Engineer: A tyrosine sits amid the strands that form this site on a DUF1830 domain-containing protein from Cyanophyceae. The binder is a nanobody, numbered sequentially rather than by an antibody scheme.

Target: MMQTSSPTLAAQPAKTELFYYRNVTSQIQIVRVDQSISKRFEKVIFPGEQILFYSTLESSFDVYTPTSTGLTLAVRVPCAQLRVLVNA

Starting nanobody: QVQLQESGGGLVQAGGSLRLSCAASGRIESILKSGWYRQAPGKERELVATITSDGTTNYADSVRGRFTIARDNAKNTVYLQMNSLNPEDTAVYYCNAIILPRGGIRATLYWGQGTQVTVSS

Here is the predicted structure of the unmutated complex.
Amino acid sequence: MMQTSSPTLAAQPAKTELFYYRNVTSQIQIVRVDQSISKRFEKVIFPGEQILFYSTLESSFDVYTPTSTGLTLAVRVPCAQLRVLVNA
Amino acid sequence: QVQLQESGGGLVQAGGSLRLSCAASGRIESILKSGWYRQAPGKERELVATITSDGTTNYADSVRGRFTIARDNAKNTVYLQMNSLNPEDTAVYYCNAIILPRGGIRATLYWGQGTQVTVSS
Repeated sequence: MMQTSSPTLAAQPAKTELFYYRNVTSQIQIVRVDQSISKRFEKVIFPGEQILFYSTLESSFDVYTPTSTGLTLAVRVPCAQLRVLVNA
Repeated sequence: QVQLQESGGGLVQAGGSLRLSCAASGRIESILKSGWYRQAPGKERELVATITSDGTTNYADSVRGRFTIARDNAKNTVYLQMNSLNPEDTAVYYCNAIILPRGGIRATLYWGQGTQVTVSS
């Protein structure tokens, strides 16, 4: 049975969680997080760059790459796969 | 594996200074963000200061101008320099850090066990 400390939960918003992503490719990426009830998150992520961001578990993390005709969706990642874990 | 160890707490008179240290040990790829929090008896834990890996800092209003957060990347240590202490600063101080362990793909938040700071008048 896994045990976690409850004191740290009081310091974090219950509905919003923290996520981590790193651009491990050699290409510039444009990332978008689609949140239906809040402002759209969009950021340019250079190769090797790491970001921390707040979102919800239900959100998707959409990665675009530039092409000659605009931006092309390269991958859609559920934010749940990017969640920062908590060590108890 | 990865652990955080606070040090530097103690008893100090009002107007005095203390420097807290938070040393991270274990197999660490990178430390993405570190912070100091405090909890006085009967109160909720509150943010004191944070520092991200790019050097960006943030401070609670109650400590702005008096406290300074800094990191030493060579030692994987985060410091809190506390100047002009007053009795309202009395609390248990906790550090935390968001760390990517070596060989890992998931960043993880770690907490220290806390160090007592007591400011007498």

How do they meet?

Analyst: The structures and binding outcomes are all computed, with nothing measured. That tyrosine, target Tyr20, touches binder Leu32 in CDR1 and Leu100 and Ala107 in CDR3. Binder Ile98 lies against target Leu18 and Leu52, while binder residues 106 to 110 follow the target's loop from Arg83 to Asn87.

Engineer: What does isoleucine in place of the binder's Leu32 do?

Analyst: Predicted binding is about the same. Isoleucine keeps leucine's contacts with target Tyr20 and Leu52 and drops Gln50, apparently at little cost. The starting design remains the parent, the best so far, on which each round builds.

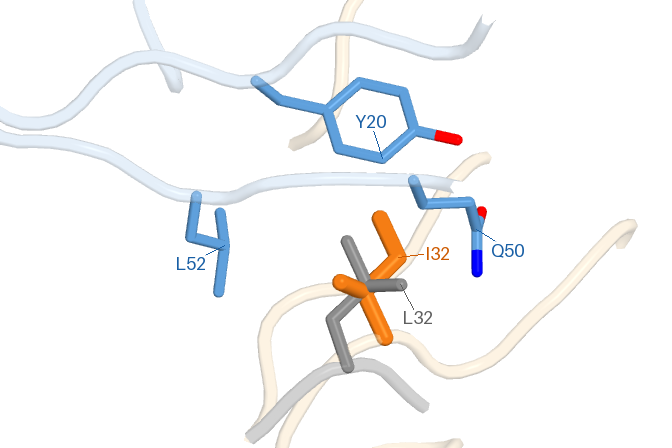
Isoleucine (orange) in place of Leu32 (gray), with target Tyr20, Gln50 and Leu52 in blue. In every panel, a dashed line is a polar contact in that particular model; some don't hold up in repeat predictions, and the text doesn't count them.

Engineer: Tyrosine in place of Lys33, with valine in place of Ala107?

Analyst: Predicted affinity decreases sharply. Lys33 rests on target Leu52, and Ala107 meets target Tyr20 while its backbone bonds to Leu85. The variant cannot be placed reliably. Branched valine may crowd the interface, but either substitution could be responsible.

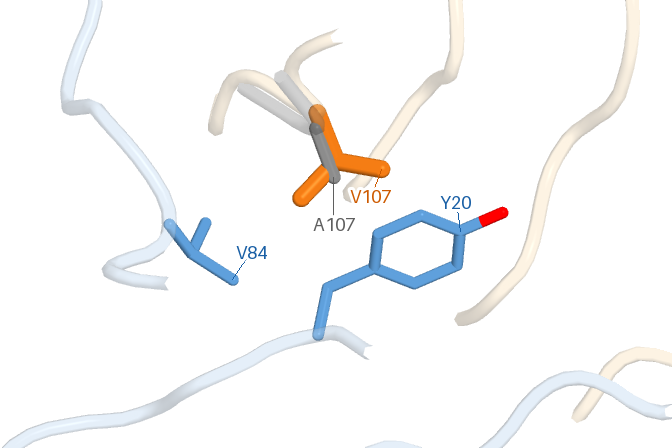
Valine in place of Ala107, overlaid on the parent's pose beside target Tyr20 and Val84.

Engineer: Phenylalanine in place of Leu32, and serine in place of Arg106?

Analyst: Predicted binding is much weaker, with no dependable pose. A ring may not fit leucine's space by target Tyr20 and Leu52, and serine lacks the reach of arginine, which hydrogen-bonds to the target's Arg83 backbone.

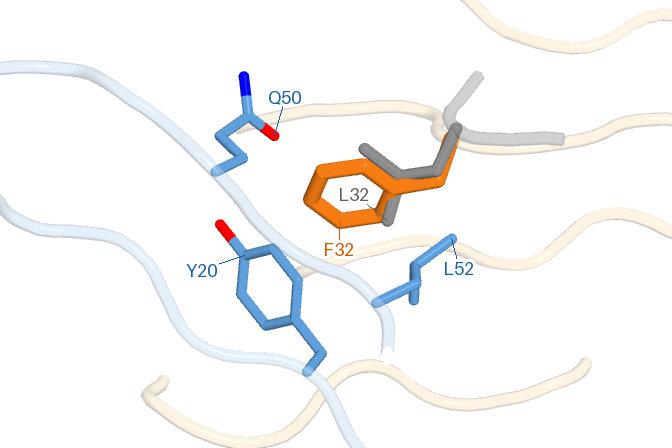
Phenylalanine in place of Leu32, near target Tyr20, Gln50 and Leu52.

Engineer: What about tryptophan in place of both Ala107 and Thr108?

Analyst: There is a large decrease in predicted affinity, and the pose is uncertain. Alanine sits against target Tyr20, and threonine along Leu85, Val86 and Asn87. Added bulk could disrupt the backbone pairing, though this round cannot say at which position.

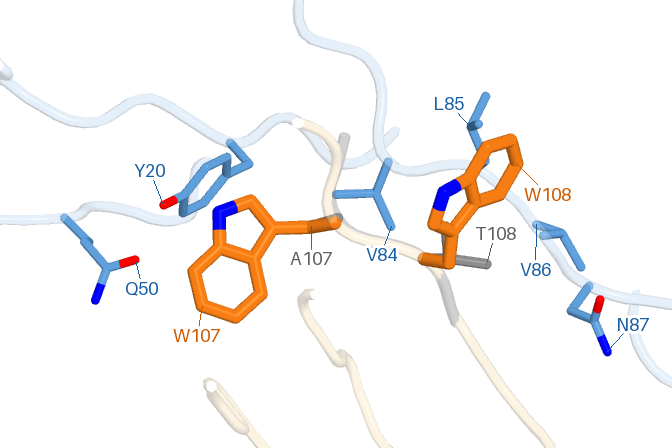
Tryptophan in place of Ala107 and Thr108, overlaid on the parent's pose near target Tyr20 and Val84 to Asn87.

Engineer: Tryptophan in place of Glu29, plus histidine in place of Ile98?

Analyst: Predicted binding is far weaker. Glu29 only grazes target Arg22, whereas Ile98 covers target Leu18 and Leu52. Polar histidine may suit those leucines poorly, but there is no trustworthy pose, and neither substitution is isolated.

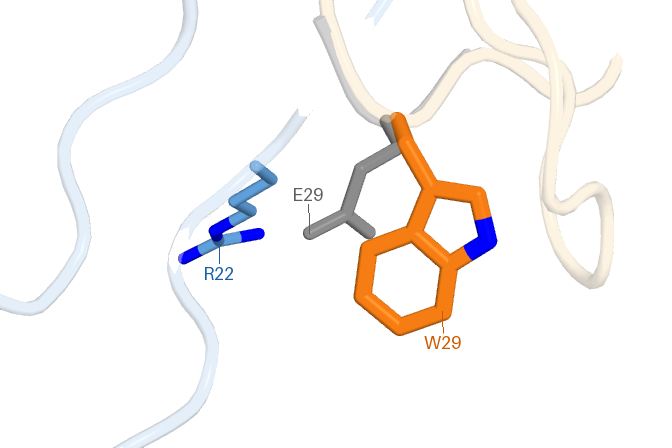
Tryptophan in place of Glu29, overlaid on the parent's pose beside target Arg22.

Engineer: And leucine in place of Lys33?

Analyst: Predicted affinity decreases. Both side chains touch target Leu52, so the contacts don't explain the loss.

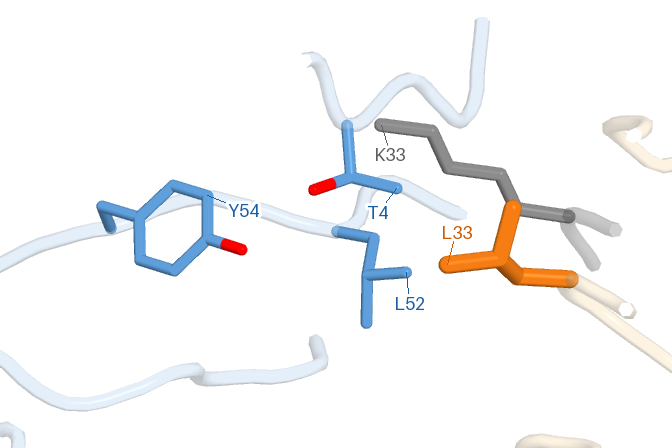
Leucine in place of Lys33, with target Thr4, Leu52 and Tyr54.

Engineer: Tryptophan in place of both Ile98 and Leu109?

Analyst: The pair makes predicted binding much weaker and leaves the pose unresolved. Ile98 nestles against target leucines, and Leu109 pairs its backbone with target Leu85 and Asn87. Large rings might hold these surfaces apart.

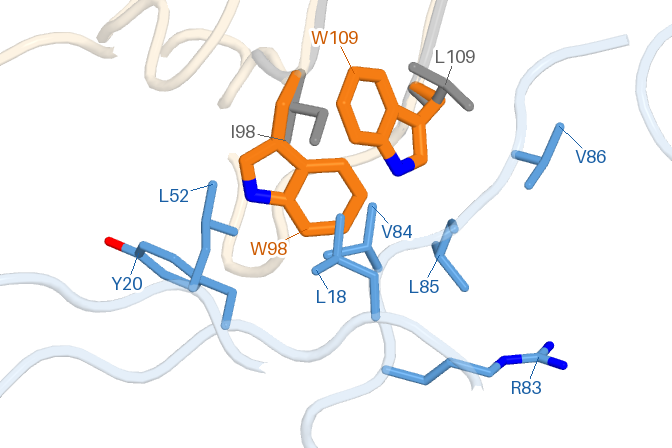
Tryptophan in place of Ile98 and Leu109, overlaid on the parent's pose near target Leu18, Leu52 and Leu85.

Engineer: Methionine in place of Tyr110?

Analyst: Predicted binding is weaker. Tyrosine lies against target Asn87, and flexible methionine may be a poor replacement for its flat ring, although the new contacts are uncertain.

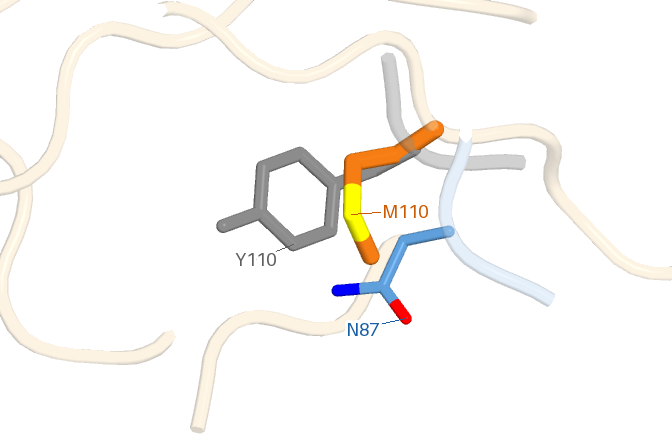
Methionine in place of Tyr110, beside target Asn87.

Engineer: Isoleucine in place of Arg106?

Analyst: Predicted affinity decreases greatly, and no clear pose emerges. Arginine both leans on target Leu85 and bonds to the Arg83 backbone. Isoleucine's side chain cannot donate a hydrogen bond, which may account for part of the loss.

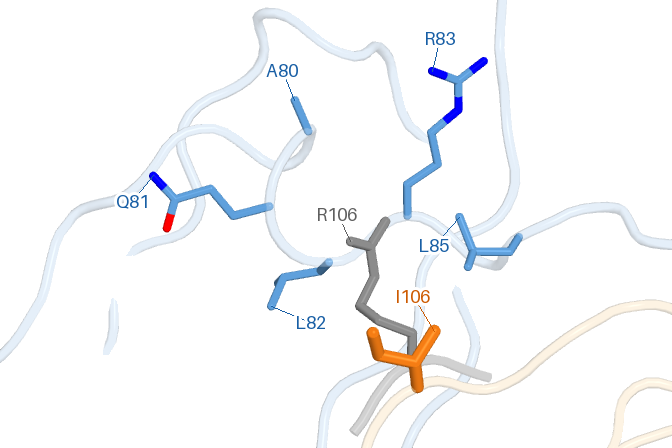
Isoleucine in place of Arg106, near target Gln81, Arg83 and Leu85.

Engineer: Aspartate in place of Glu29?

Analyst: Predicted binding is stronger, and this becomes the parent. Where glutamate hardly meets target Arg22, aspartate forms a salt bridge. The charge is the same, so the shorter side chain probably positions it better.

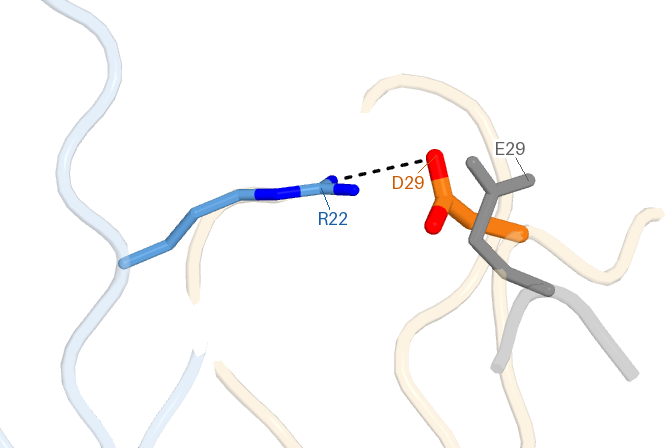
Aspartate in place of Glu29, beside target Arg22.

Engineer: Tyrosine in place of Ala107?

Analyst: Predicted affinity decreases steeply, with no credible pose. Alanine fits against target Tyr20 while pairing backbones with Leu85. Every larger residue tried here accompanies a heavy loss, suggesting there is little room.

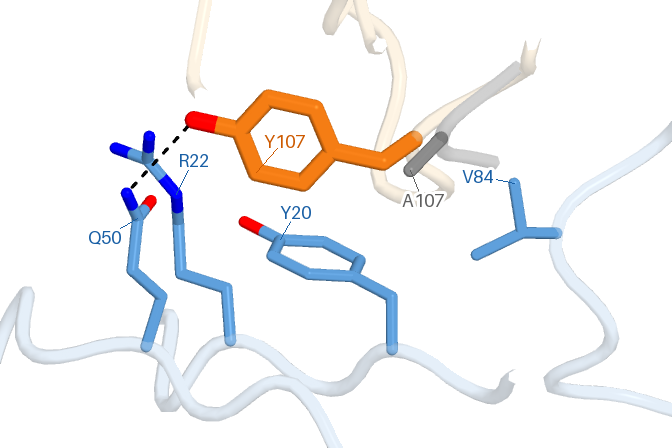
Tyrosine in place of Ala107, with target Tyr20, Arg22, Gln50 and Val84.

Engineer: Threonine in place of Ile105?

Analyst: Predicted affinity is essentially unchanged, so the parent stays. Either residue only brushes target Tyr20, consistent with a peripheral position.

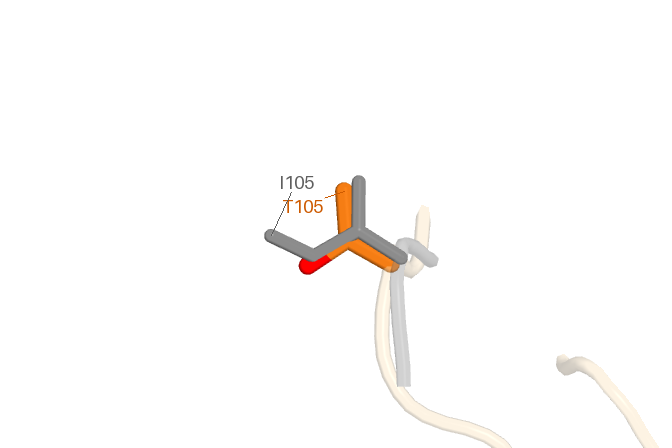
Threonine in place of Ile105, with no target residue near enough to draw.

Engineer: Glutamate in place of both Asp29 and Lys33?

Analyst: Predicted binding is weaker. The pose shifts, with Glu29 retaining the salt bridge to target Arg22. Lys33 skims target Leu52 in this parent, whereas Glu33 touches and hydrogen-bonds to target Thr8. That new bond brings no net gain, and undoing Asp29 may itself explain the loss.

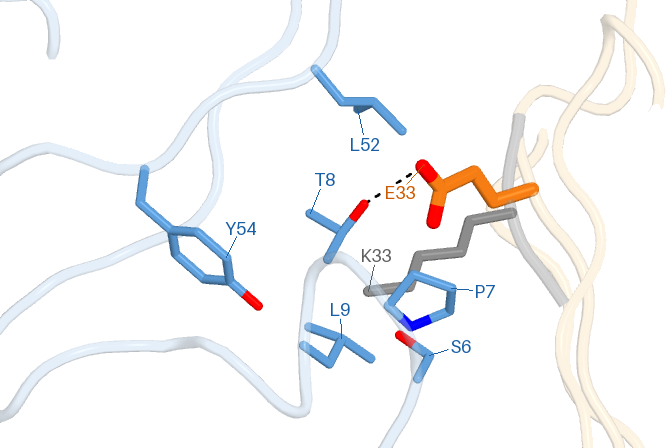
Glutamate in place of Lys33, near target Thr8, Leu52 and Tyr54.

Engineer: Leucine in place of Ile105, with serine in place of Arg106?

Analyst: Together they decrease predicted affinity. Leucine loses the faint contact with target Tyr20. Serine still touches target Leu85 but lacks arginine's bonds to the backbone of Gln81 and Arg83, which seems the likelier cost.

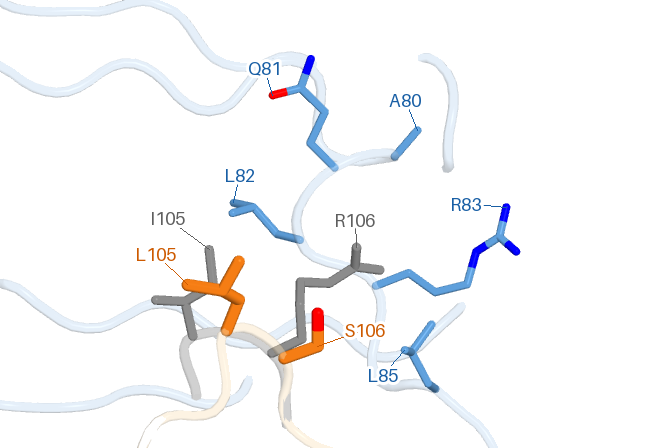
Leucine in place of Ile105 and serine in place of Arg106, near target Gln81, Arg83 and Leu85.

Engineer: Alanine in place of Arg106, and leucine in place of Tyr110?

Analyst: Predicted binding is far weaker, and the binder's placement is unreliable. The pair removes both the group that bonds to target Gln81 and Arg83 and the ring against target Asn87. Both losses plausibly matter.

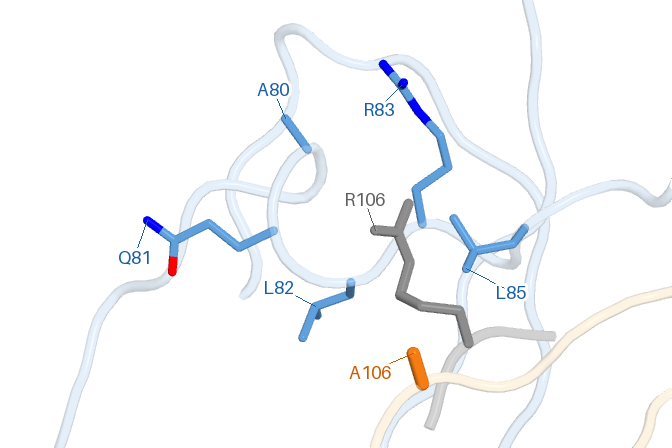
Alanine in place of Arg106, near target Gln81, Arg83 and Leu85.

Engineer: Threonine in place of Ile105, with tryptophan in place of Thr108?

Analyst: Predicted affinity increases, and both substitutions enter the parent. Thr108 was touching target Leu85 and Asn87; tryptophan spans Val86 too, and binder Ile98 regains contact with target Leu18. Since Thr105 alone is neutral, the broad ring probably supplies the gain. That also points to position 107 as the trouble in the earlier pair containing Trp108.

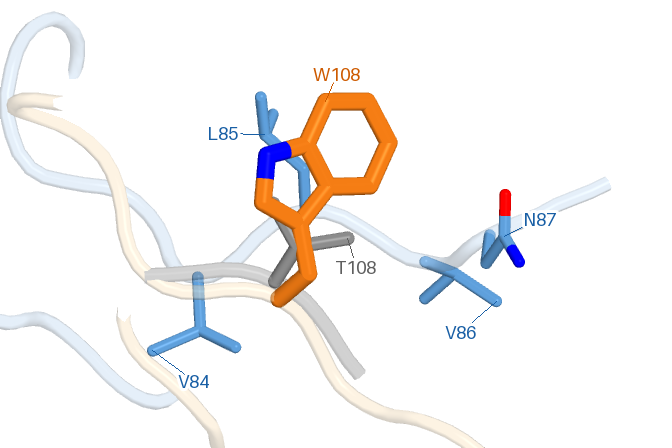
Tryptophan in place of Thr108, along target Val84, Leu85, Val86 and Asn87.

Engineer: Glutamate in place of Asp29, and isoleucine in place of Leu100?

Analyst: Predicted binding weakens. Isoleucine keeps the contact with target Tyr20, but glutamate loses the bridge to target Arg22. Target Gln50 also loses its hydrogen bond with binder Ser30 and its contact with binder Leu32. This suggests a loosened CDR1, without clearing Ile100.

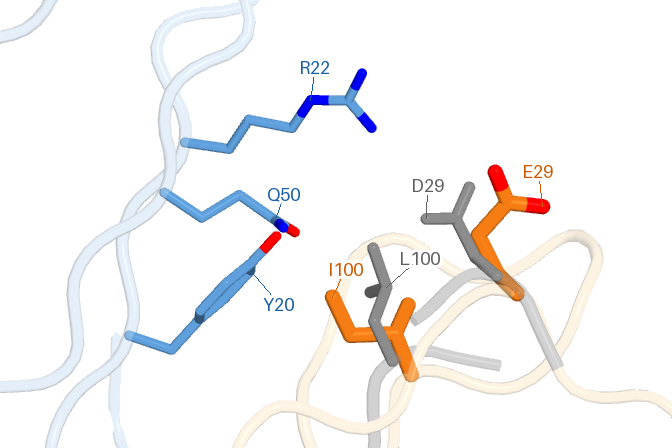
Glutamate in place of Asp29 and isoleucine in place of Leu100, with target Tyr20, Arg22 and Gln50.

Engineer: Tyrosine in place of both Ser30 and Leu32?

Analyst: Predicted affinity decreases a great deal, with no settled pose. Serine hydrogen-bonds to target Gln50, and leucine fits among target Tyr20, Gln50 and Leu52. Two rings may overfill that space.

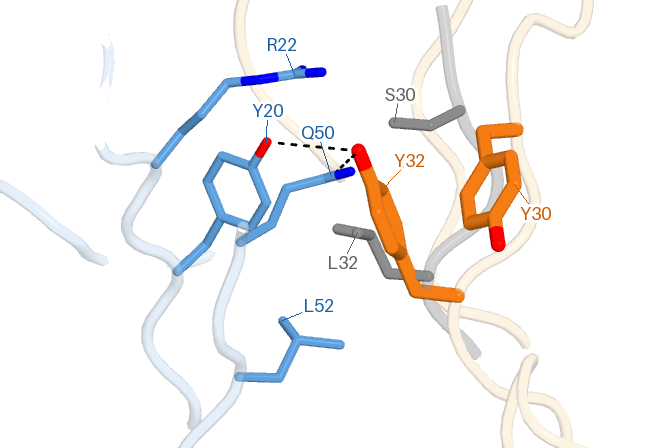
Tyrosine in place of Ser30 and Leu32, near target Tyr20, Arg22, Gln50 and Leu52.

Engineer: Threonine in place of Arg106, with serine in place of Leu109?

Analyst: Predicted binding is much weaker. The pose moves, and threonine touches target Leu85 without arginine's bonds to Gln81 and Arg83. Serine preserves the backbone pairing with target Leu85 and Asn87, though losing leucine's bulk could also contribute.

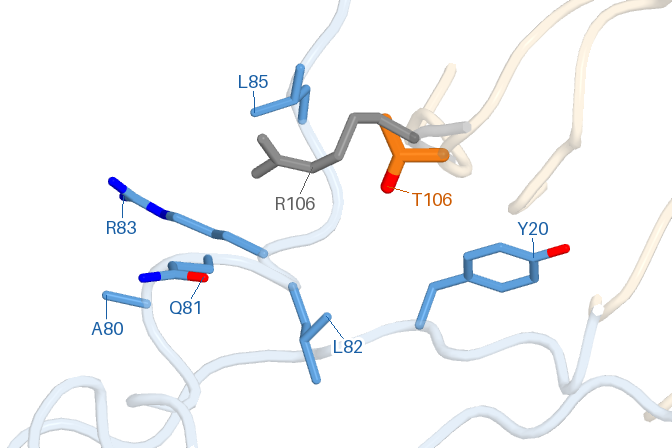
Threonine in place of Arg106, near target Tyr20, Gln81, Arg83 and Leu85.

Engineer: Which design comes out best overall?

Analyst: The one carrying Asp29, Thr105 and Trp108. Its predicted binding is far stronger than the starting nanobody's, with moderate confidence in the modelled interface.

Final nanobody: QVQLQESGGGLVQAGGSLRLSCAASGRIDSILKSGWYRQAPGKERELVATITSDGTTNYADSVRGRFTIARDNAKNTVYLQMNSLNPEDTAVYYCNAIILPRGGTRAWLYWGQGTQVTVSS

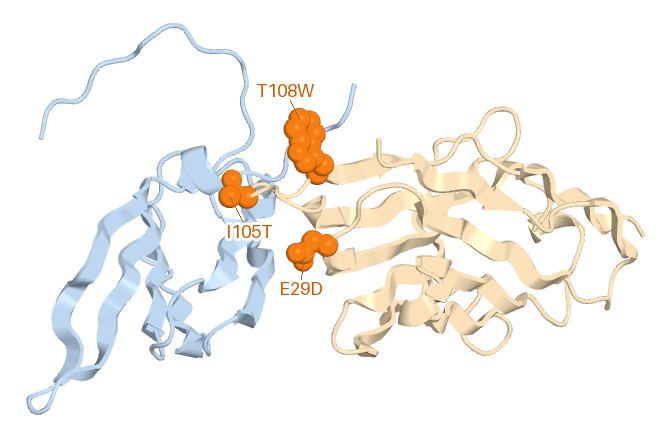
The final complex, with the target pale blue, the binder pale orange and side chains that differ from the start as orange spheres.

Engineer: What does this target want from a binder?

Analyst: The predictions favor a CDR3 whose backbone, at positions 107 and 109, pairs with target Leu85 and Asn87. Around that pairing they favor arginine at 106 to reach the target backbone, small alanine at 107, broad tryptophan at 108 and tyrosine at 110. Position 105 accepts isoleucine or threonine.

In CDR1, they favor short, acidic Asp29 opposite target Arg22, and the best design keeps Ser30 bonded to target Gln50. Aliphatic binder residues at 32, 98 and 100 cover the target's Leu18, Tyr20 and Leu52 patch.

The predictions argue against enlarging Ala107 or replacing Arg106, Tyr110 or Lys33. Rings at 30, 32, 98 and 109 also look unfavorable, though that evidence comes only from paired substitutions.